The target is a bacterial ATPase BadF/BadG/BcrA/BcrD type domain-containing protein.

Target sequence: MRLYAGIDIGSCTTKAVVIDQEGNMVGSHVRRSGINYQETAREALDIAFGGRGWDGIAIISTGYGRHSIDFVSEAKTEIACHARGGFAHVPQAMTLVDIGGQDSKVIKLDDQGHRIDFKMNRKCAAGTGTFIEEIAAKLDLPLDLLDGMARKAQKRVKIGSYCTVFASTEILALIRAGVSPEELVRGMFESVVDRVMEMVPIADLVLLCGGVVQYNPIVADIFKARISGEVIVPPHPQLTGAYGAALFARELVG

Starting minibinder sequence: RRRLMTFEELSDEAKELYYTERYDEALAVIYRYRRDNPNAGPEARRFIKKYLKLIAAKRRARQ

Structure prediction before any mutation:
């Protein structure tokens, strides 16, 4: 069986994906990136390969740390890999939205899968997993409860701040006004979607990717309520970039 | 022997590095592309001119 791999080295998480010749995902792993990207990437690949050797196998790196790894065949941008992986899941013109730990990106693809444009936002944690984590920490809430809490909210409250510093002040004011934890958590997810939607006009079809989408399904529901077009969440939305890298690795051999 | 970077690849790499505030790496990618592609077309030349100006402005603002 011929195998290929992608390794997405994000500033927060490292994702490994292994595919066969048909493009089927046969292994994967997600873990914290830590401070040693090379060591973390090797370990993630070892696990994704299920303890098989991967010497001589084509591997493409992507993500923030893609150039910090010396054992890969080639490095490709996050944008290229998300576009490739997203189009493989949904071969149509689309707006691909990736809500990651430290950045968000919006990629516009034509009906051939070519990138028309893209935007990224890293400033002030706005529209990212870091924003969610910081707010949850201030409210003393476990991350795994947030989706359920947001679904219980009776009212929608607006959190207009663009960064965690100002959002914290705004949240304290809302608490003093009697806003429930559920309403605050829902408002937090609404704010994440707001910041992402401000980056670029959204096309009719949206593909939602990234760890925030993976672990917080309410985000997709908020998008669906706000746009007139179709909203799709691909299989394993957190792995879309690594999957695209694996597809490029298969193509590398020619 | 190293494969030459396409303009699409330059555009992706330089823009990502710019958006993530990795300005020295963005400059390095742009200068390498320009050196390796002296006959680059007008779209590539326009992109390079734009991003060299944007990066220079951002680096001055950090001082």
């Amino acid at each position: 069986m011929r195998l290929y791999a992608g390794i997405d080295i994000g500033s927060c998480t490292t994702k490994a994906v292994v595919i066969d010749q048909e493009g089927n995902m046969v292994g994967s792993h997600v873990r914290r990136s830590g401070i040693n990207y090379q060591e973390t990437a090797r370990e993630a690949l070892d696990i994704a390969f299920g303890g098989r050797g991967w010497d001589g196998i084509a591997i493409i790196s992507t993500g923030y740390g893609r150039h910090s790894i010396d054992f890969v065949s080639e490095a490709k941008t996050e944008i290229a890999c998300h576009a490739r992986g997203g189009f493989a899941h949904v071969p149509q013109a689309m707006t691909l939205v990736d809500i990651g730990g430290q950045d968000s990106k919006v990629i516009k693809l034509d009906d051939q899968g070519h990138r028309i444009d893209f935007k990224m936002n890293r400033k002030c944690a706005a529209g990212t997993g870091t924003f969610i984590e910081e707010i949850a920490a201030k409210l003393d809430l476990p991350l795994d409860l947030l989706d359920g809490m947001a679904r219980k909210a009776q009212k929608r409250v607006k959190i207009g701040s663009y960064c965690t510093v100002f959002a914290s002040t705004e949240i304290l004011a809302l608490i003093r006004a009697g806003v429930s934890p559920e309403e605050l958590v829902r408002g937090m997810f609404e704010s994440v979607v707001d910041r992402v939607m401000e980056m670029v006009p959204i096309a009719d079809l949206v593909l939602l990717c990234g760890g925030v989408v993976q672990y917080n399904p309410i985000v997709a529901d908020i998008f669906k309520a706000r746009i007139s077009g179709e909203v799709i969440v691909p299989p394993h939305p957190q792995l879309t970039g690594a999957y695209g890298a694996a597809l490029f690795a298969r193509e590398l051999v020619g | 022997r190293r494969r030459l970077m396409t303009f699409e690849e330059l555009s992706d790499e330089a823009k990502e590095l710019y958006y993530t505030e990795r300005y020295d790496e963005a400059l390095a990618v742009i200068y390498r592309y320009r050196r390796d592609n002296p006959n680059a077309g007008p779209e590539a030349r326009r992109f390079i001119k734009k991003y060299l100006k944007l990066i220079a402005a951002k680096r001055r603002a950090r001082q």

None of these binders has been made or tested, so every structure and binding outcome here is a computed prediction.

## Trial 1: Glu8, Asp12 and Lys15

The variant combining Glu8 to Asp, Asp12 to His and Lys15 to Ala is predicted to bind far more weakly than the starting design. All three sit on the binder's first helix, where Glu8 and Asp12 form salt bridges to target Arg115, and Lys15 pairs with target Asp117 and rests against Phe118. The variant cannot be placed reliably on the target. Disrupted charge pairing is a plausible cause, though no single change can be blamed. The start remains the working design.

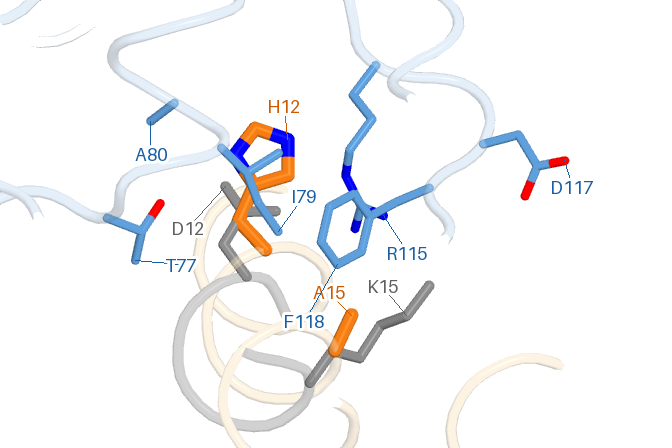
Asp12 to His and Lys15 to Ala near target Thr77, Arg115, Asp117 and Phe118, with old side chains gray, new ones orange and target residues blue. In every panel, a dashed line is a polar contact in that particular model; some don't hold up in repeat predictions, and the text doesn't count them.

## Trial 2: Arg22 to His

With Arg22 to His, predicted binding comes out weaker than for the working design. From the loop after the binder's first helix, Arg22 lies against target Tyr64 and hydrogen-bonds to its backbone. Histidine may be too short to do the same, but there is no dependable model of this complex to check.

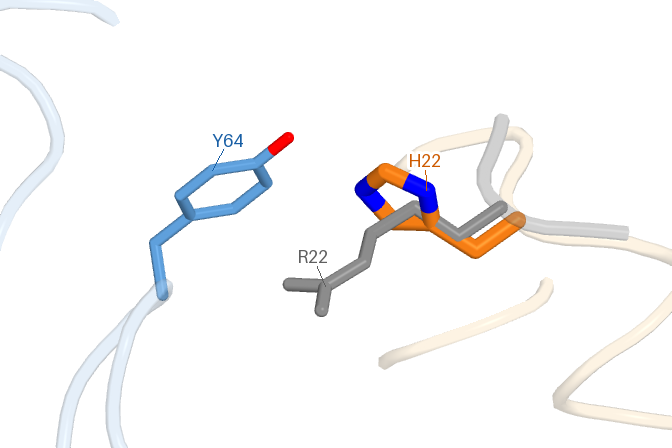
Arg22 to His beside target Tyr64.

## Trial 3: Arg22 to Lys

The prediction is that Arg22 to Lys weakens binding. Again the binder's placement is uncertain. Lysine keeps the positive charge, so I infer that the contact with target Tyr64 depends on something more, perhaps arginine's flat, hydrogen-bonding guanidinium group. Arg22 stays.

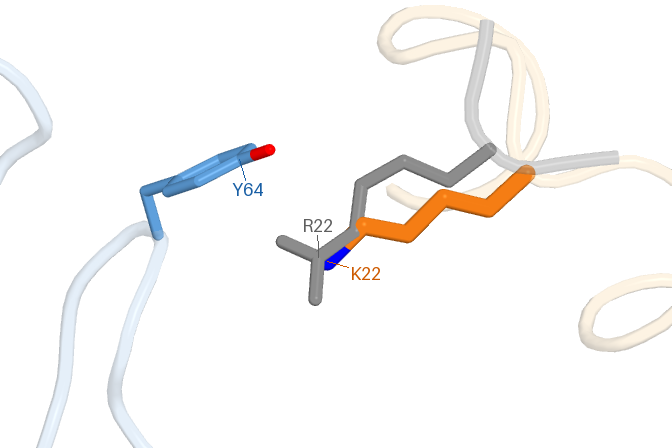
Arg22 to Lys beside target Tyr64.

## Trial 4: Thr20 to Tyr

The Thr20 to Tyr variant is modelled as a stronger binder than the working design. At the end of the first helix, threonine touches only target Arg122. Tyrosine instead lies against target Tyr64 and Glu78 and hydrogen-bonds to Glu78 and Asp103. A ring with a hydroxyl tip seems to suit this partly aromatic, partly acidic patch, even though binder Glu16 loses contact with target Met120. Tyr20 joins the working design.

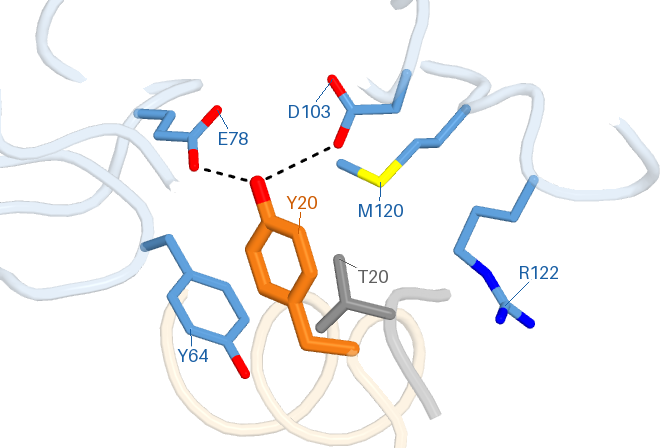
Thr20 to Tyr among target Tyr64, Glu78, Asp103, Met120 and Arg122.

## Trial 5: Arg22 to Met

With Arg22 to Met, computed binding is weaker than for the working design. Methionine still leans on target Tyr64, but its side chain cannot donate a hydrogen bond to that residue's backbone. Packing alone appears insufficient here, and the change is dropped.

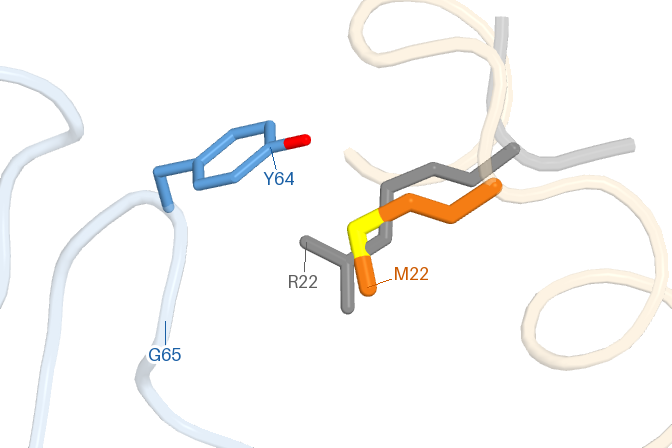
Arg22 to Met near target Tyr64 and Gly65.

## Trial 6: Tyr20 to Ile

Tyr20 to Ile is expected to weaken binding. Isoleucine touches target Tyr64 and Arg122 but gives up the hydrogen bonds to Glu78 and Asp103. Elsewhere, binder Lys15 gains a salt bridge to target Asp117, binder Tyr19 reaches target Lys119, and binder Glu16 trades target Thr77 for Met120. These gains apparently do not make up for tyrosine's reach and hydroxyl, so Tyr20 stays.

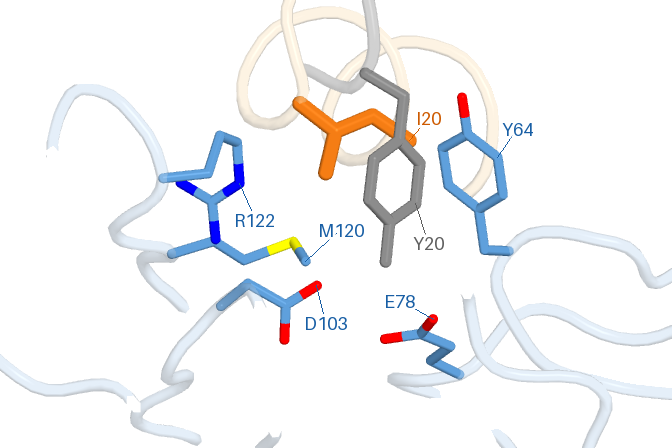
Tyr20 to Ile among target Tyr64, Glu78, Asp103 and Arg122.

## Trial 7: Lys15, Glu16 and Arg22

The variant carrying Lys15 to Arg, Glu16 to Leu and Arg22 to Ala is a weaker predicted binder than the working design. Arg15 keeps the contact with target Phe118, adding a hydrogen bond to its backbone and a salt bridge to Asp117, but sits near the like charge of target Arg115. Leu16 fits against target Thr77, Glu78, Ile79 and Phe118, without glutamate's salt bridge to Arg66 or its bonds to the Glu78 and Ile79 backbone. Ala22 lets go of target Tyr64, and binder Tyr20 loses its bond to target Asp103. The polar losses probably outweigh the gains, though the changes cannot be judged separately. None is kept.

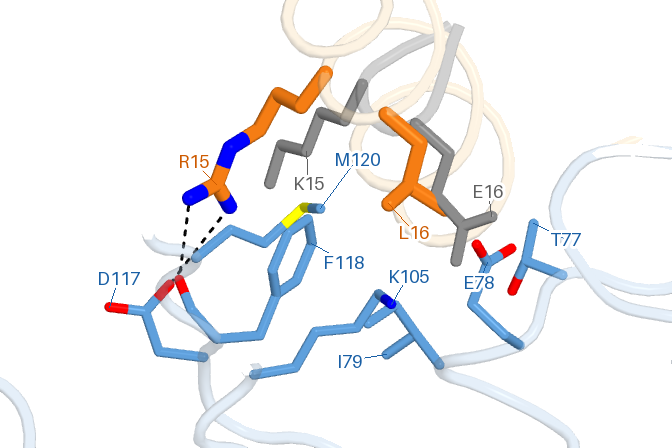
Glu16 to Leu and Lys15 to Arg near target Thr77, Glu78, Ile79, Asp117 and Phe118.

## Trial 8: Arg22 to Trp

With Arg22 to Trp, modelled binding comes out weaker than for the working design. Tryptophan both contacts target Tyr64 and hydrogen-bonds to it, yet arginine's bond to the backbone is gone. That suggests the position of the bond matters, and Arg22 is retained.

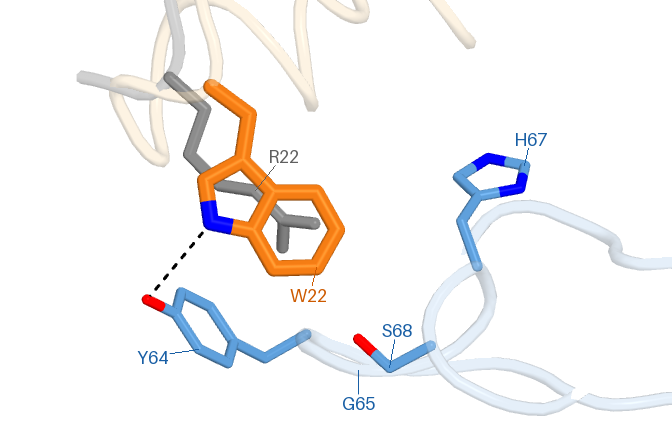
Arg22 to Trp near target Tyr64, Gly65, His67 and Ser68.

## Trial 9: Glu16 to Tyr

The prediction is that Glu16 to Tyr weakens binding greatly. From the first helix, Glu16 pairs with target Arg66 and accepts hydrogen bonds from the backbone of target Glu78 and Ile79. A bulky, neutral ring probably cannot stand in for that carboxylate, although the variant gives no trustworthy arrangement to inspect. Glu16 stays.

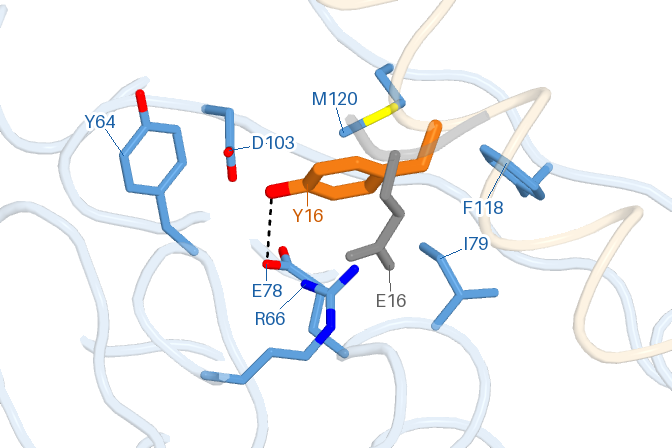
Glu16 to Tyr among target Arg66, Glu78, Ile79, Phe118 and Met120.

## Trial 10: Glu13, Tyr20 and Glu21

The variant with Glu13 to Leu, Tyr20 to Leu and Glu21 to Trp is computed to bind far more weakly than the working design. Before the changes, Glu13 engages target Arg66 and His67, Tyr20 bonds to target Glu78 and Asp103, and Glu21 in the loop pairs with target Arg122. Afterwards, the binder has no convincing position on the target. Trading so much polar chemistry for hydrophobic side chains is the likely cause, with each change's share unknown. All are discarded.

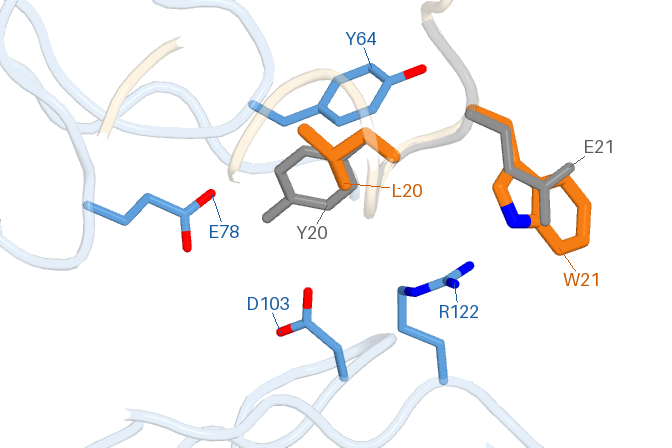
Tyr20 to Leu and Glu21 to Trp, laid onto the earlier design's pose, near target Tyr64, Glu78, Asp103 and Arg122.

## Trial 11: Glu13 to Thr

With Glu13 to Thr, predicted binding falls below that of the working design. Glutamate on the first helix forms a salt bridge to target Arg66, hydrogen-bonds to His67 and rests on Thr77, whereas the short, neutral threonine only grazes Thr77. Binder Glu16 and Tyr20 also lose their bonds to target Ile79 and Asp103, respectively, suggesting that the helix settles differently. Glu13 stays.

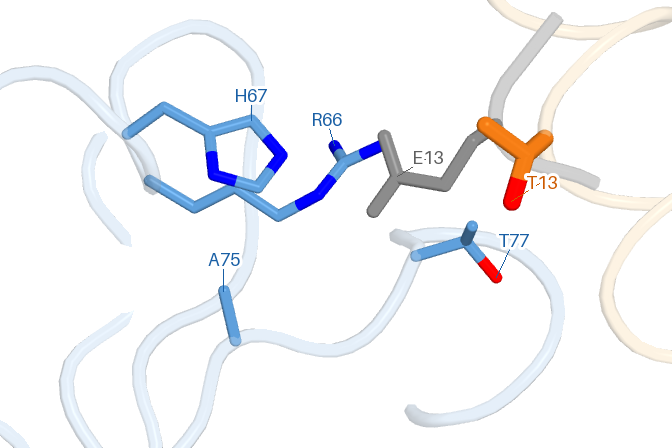
Glu13 to Thr near target Arg66, His67 and Thr77.

## Trial 12: Arg22 to Phe

Arg22 to Phe is expected to weaken binding. The ring sits against target Tyr64 but offers no donor for its backbone. As with methionine, the missing hydrogen bond is the simplest explanation, and the working design keeps arginine.

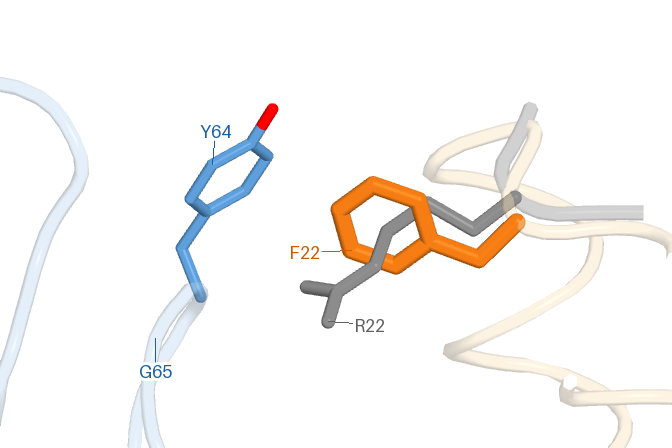
Arg22 to Phe near target Tyr64 and Gly65.

## Trial 13: Glu13 to Arg

The Glu13 to Arg variant is modelled as a weaker binder than the working design. Arginine preserves contact with target Thr77 but loses Arg66 and His67, as one might expect from reversing the charge. Binder Glu16, Tyr20 and Arg22 lose hydrogen bonds too, and binder Lys58 approaches the like-charged target Lys123. Added packing by binder Glu8 and Asp12 seems too little to compensate, and the change is dropped.

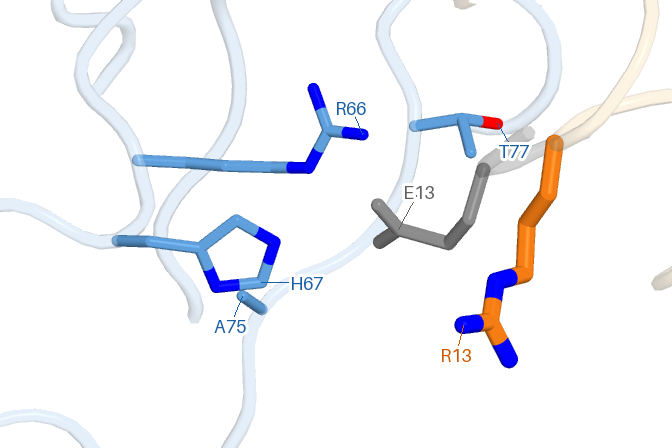
Glu13 to Arg near target Arg66, His67 and Thr77.

## Trial 14: Glu16 to Gln

With Glu16 to Gln, computed binding comes out weaker than for the working design. The amide removes a possible repulsion from target Glu78, but the salt bridge to Arg66 and the backbone hydrogen bonds go too, and glutamine lies against target Phe118 and Met120 instead. Since the two side chains are nearly the same size, the charge itself appears to matter. Glu16 is retained.

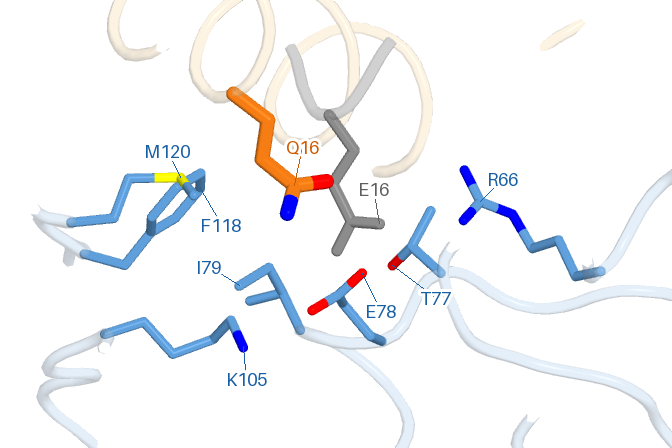
Glu16 to Gln among target Arg66, Glu78, Ile79, Phe118 and Met120.

## Trial 15: Glu13 to Asp

The prediction is that Glu13 to Asp weakens binding. Aspartate keeps the salt bridge to target Arg66 and the hydrogen bond to His67, losing only the contact with Thr77. I infer that glutamate's extra methylene supplies useful packing and reach, and Glu13 stays.

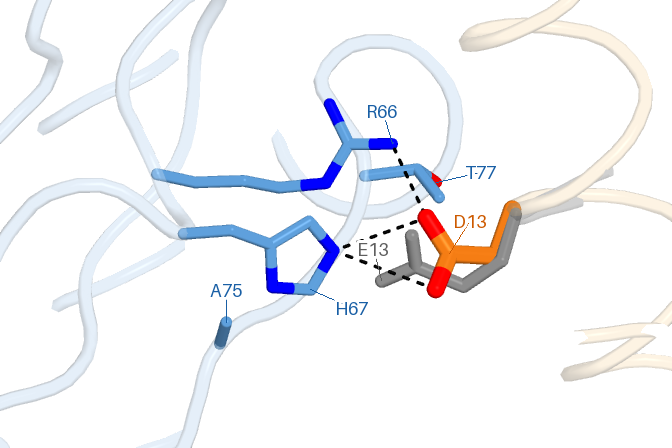
Glu13 to Asp near target Arg66, His67 and Thr77.

## Trial 16: Ser11 to Phe

The Ser11 to Phe variant is predicted to bind more strongly than the working design. Serine at this first-helix position has no lasting contact with the target, while phenylalanine reaches target Arg115 and Phe118, probably burying surface that was going unused. Binder Asp12 also gains contact with target Ile79, and binder Lys15 pairs with target Asp117, although binder Glu9 loses its salt bridge to target Lys76. Phe11 is carried forward alongside Tyr20.

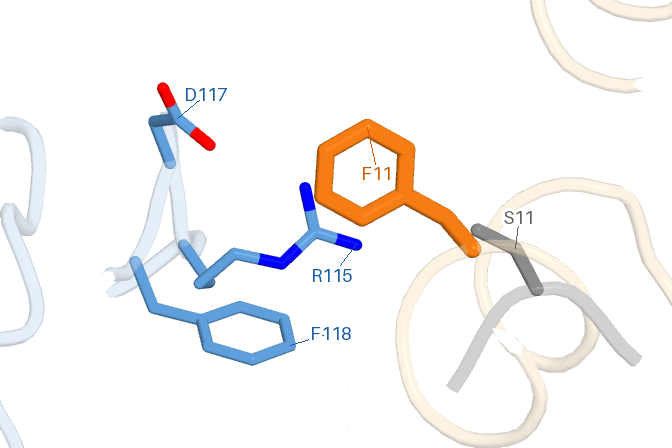
Ser11 to Phe near target Arg115, Asp117 and Phe118.

## Trial 17: Phe7, Lys15 and Arg34

With Phe7 to Tyr, Lys15 to Leu and Arg34 to Gln, modelled binding comes out stronger than for the working design. Positions 7 and 34, on the binder's first and second helices, make no persistent target contact before or after. Leu15 stays against target Phe118 but gives up lysine's bond to that backbone and its salt bridge to Asp117. Binder Phe11 gains contact with target Ile116, while binder Glu13 loses its links to target Arg66 and His67. A more continuous hydrophobic patch may help, but the contacts do not fully explain the gain, and no change is tested alone. All three are kept.

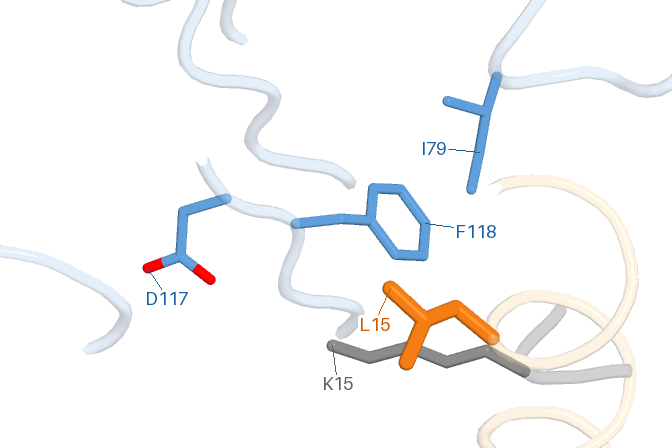
Lys15 to Leu near target Ile79, Asp117 and Phe118.

## What this target wants

The best design carries Phe7 to Tyr, Ser11 to Phe, Lys15 to Leu, Thr20 to Tyr and Arg34 to Gln, and is predicted to bind far more strongly than the start, with a confidently modelled interface.

Final sequence: RRRLMTYEELFDEALELYYYERYDEALAVIYRYQRDNPNAGPEARRFIKKYLKLIAAKRRARQ

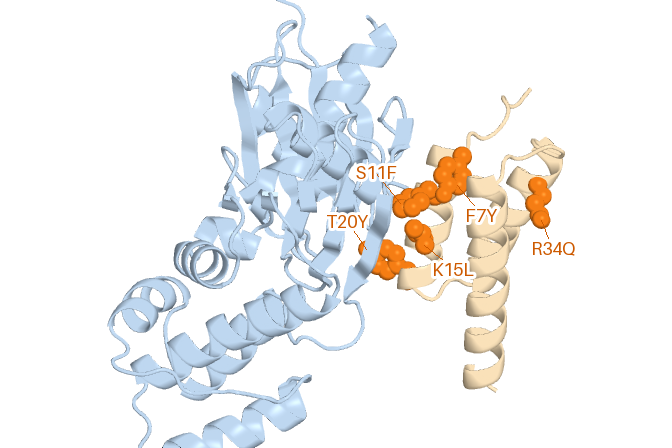
The whole final complex, with the target pale blue, the binder pale orange and side chains that differ from the start as orange spheres.

The predictions favor a binder whose first helix presents a hydrophobic face to the target strand around Phe118. Binder Phe11 covers target Arg115 through Phe118, Leu15 meets Phe118, and Tyr19 spans Phe118 through Met120. At binder position 20 they favor tyrosine over threonine or isoleucine; in the final model it lies against target Tyr64 and Met120 and hydrogen-bonds to Glu78. Phe11 and Tyr20 each have support from a single change, whereas Leu15 arrives only in combination.

Around that face, the predictions favor acids opposite the target's basic residues: binder Glu8 and Asp12 at target Arg115, Glu16 at target Arg66, and Glu21 at target Lys123. They also prefer glutamate at binder position 13 and arginine at 22 to every replacement tried, although neither is among the final model's contacts, so their roles there are less certain. The changes to avoid, by these predictions, are neutralizing Glu16, shortening Glu13 or reversing its charge, and giving up the hydrogen bonds of Tyr20 or Arg22 for packing alone.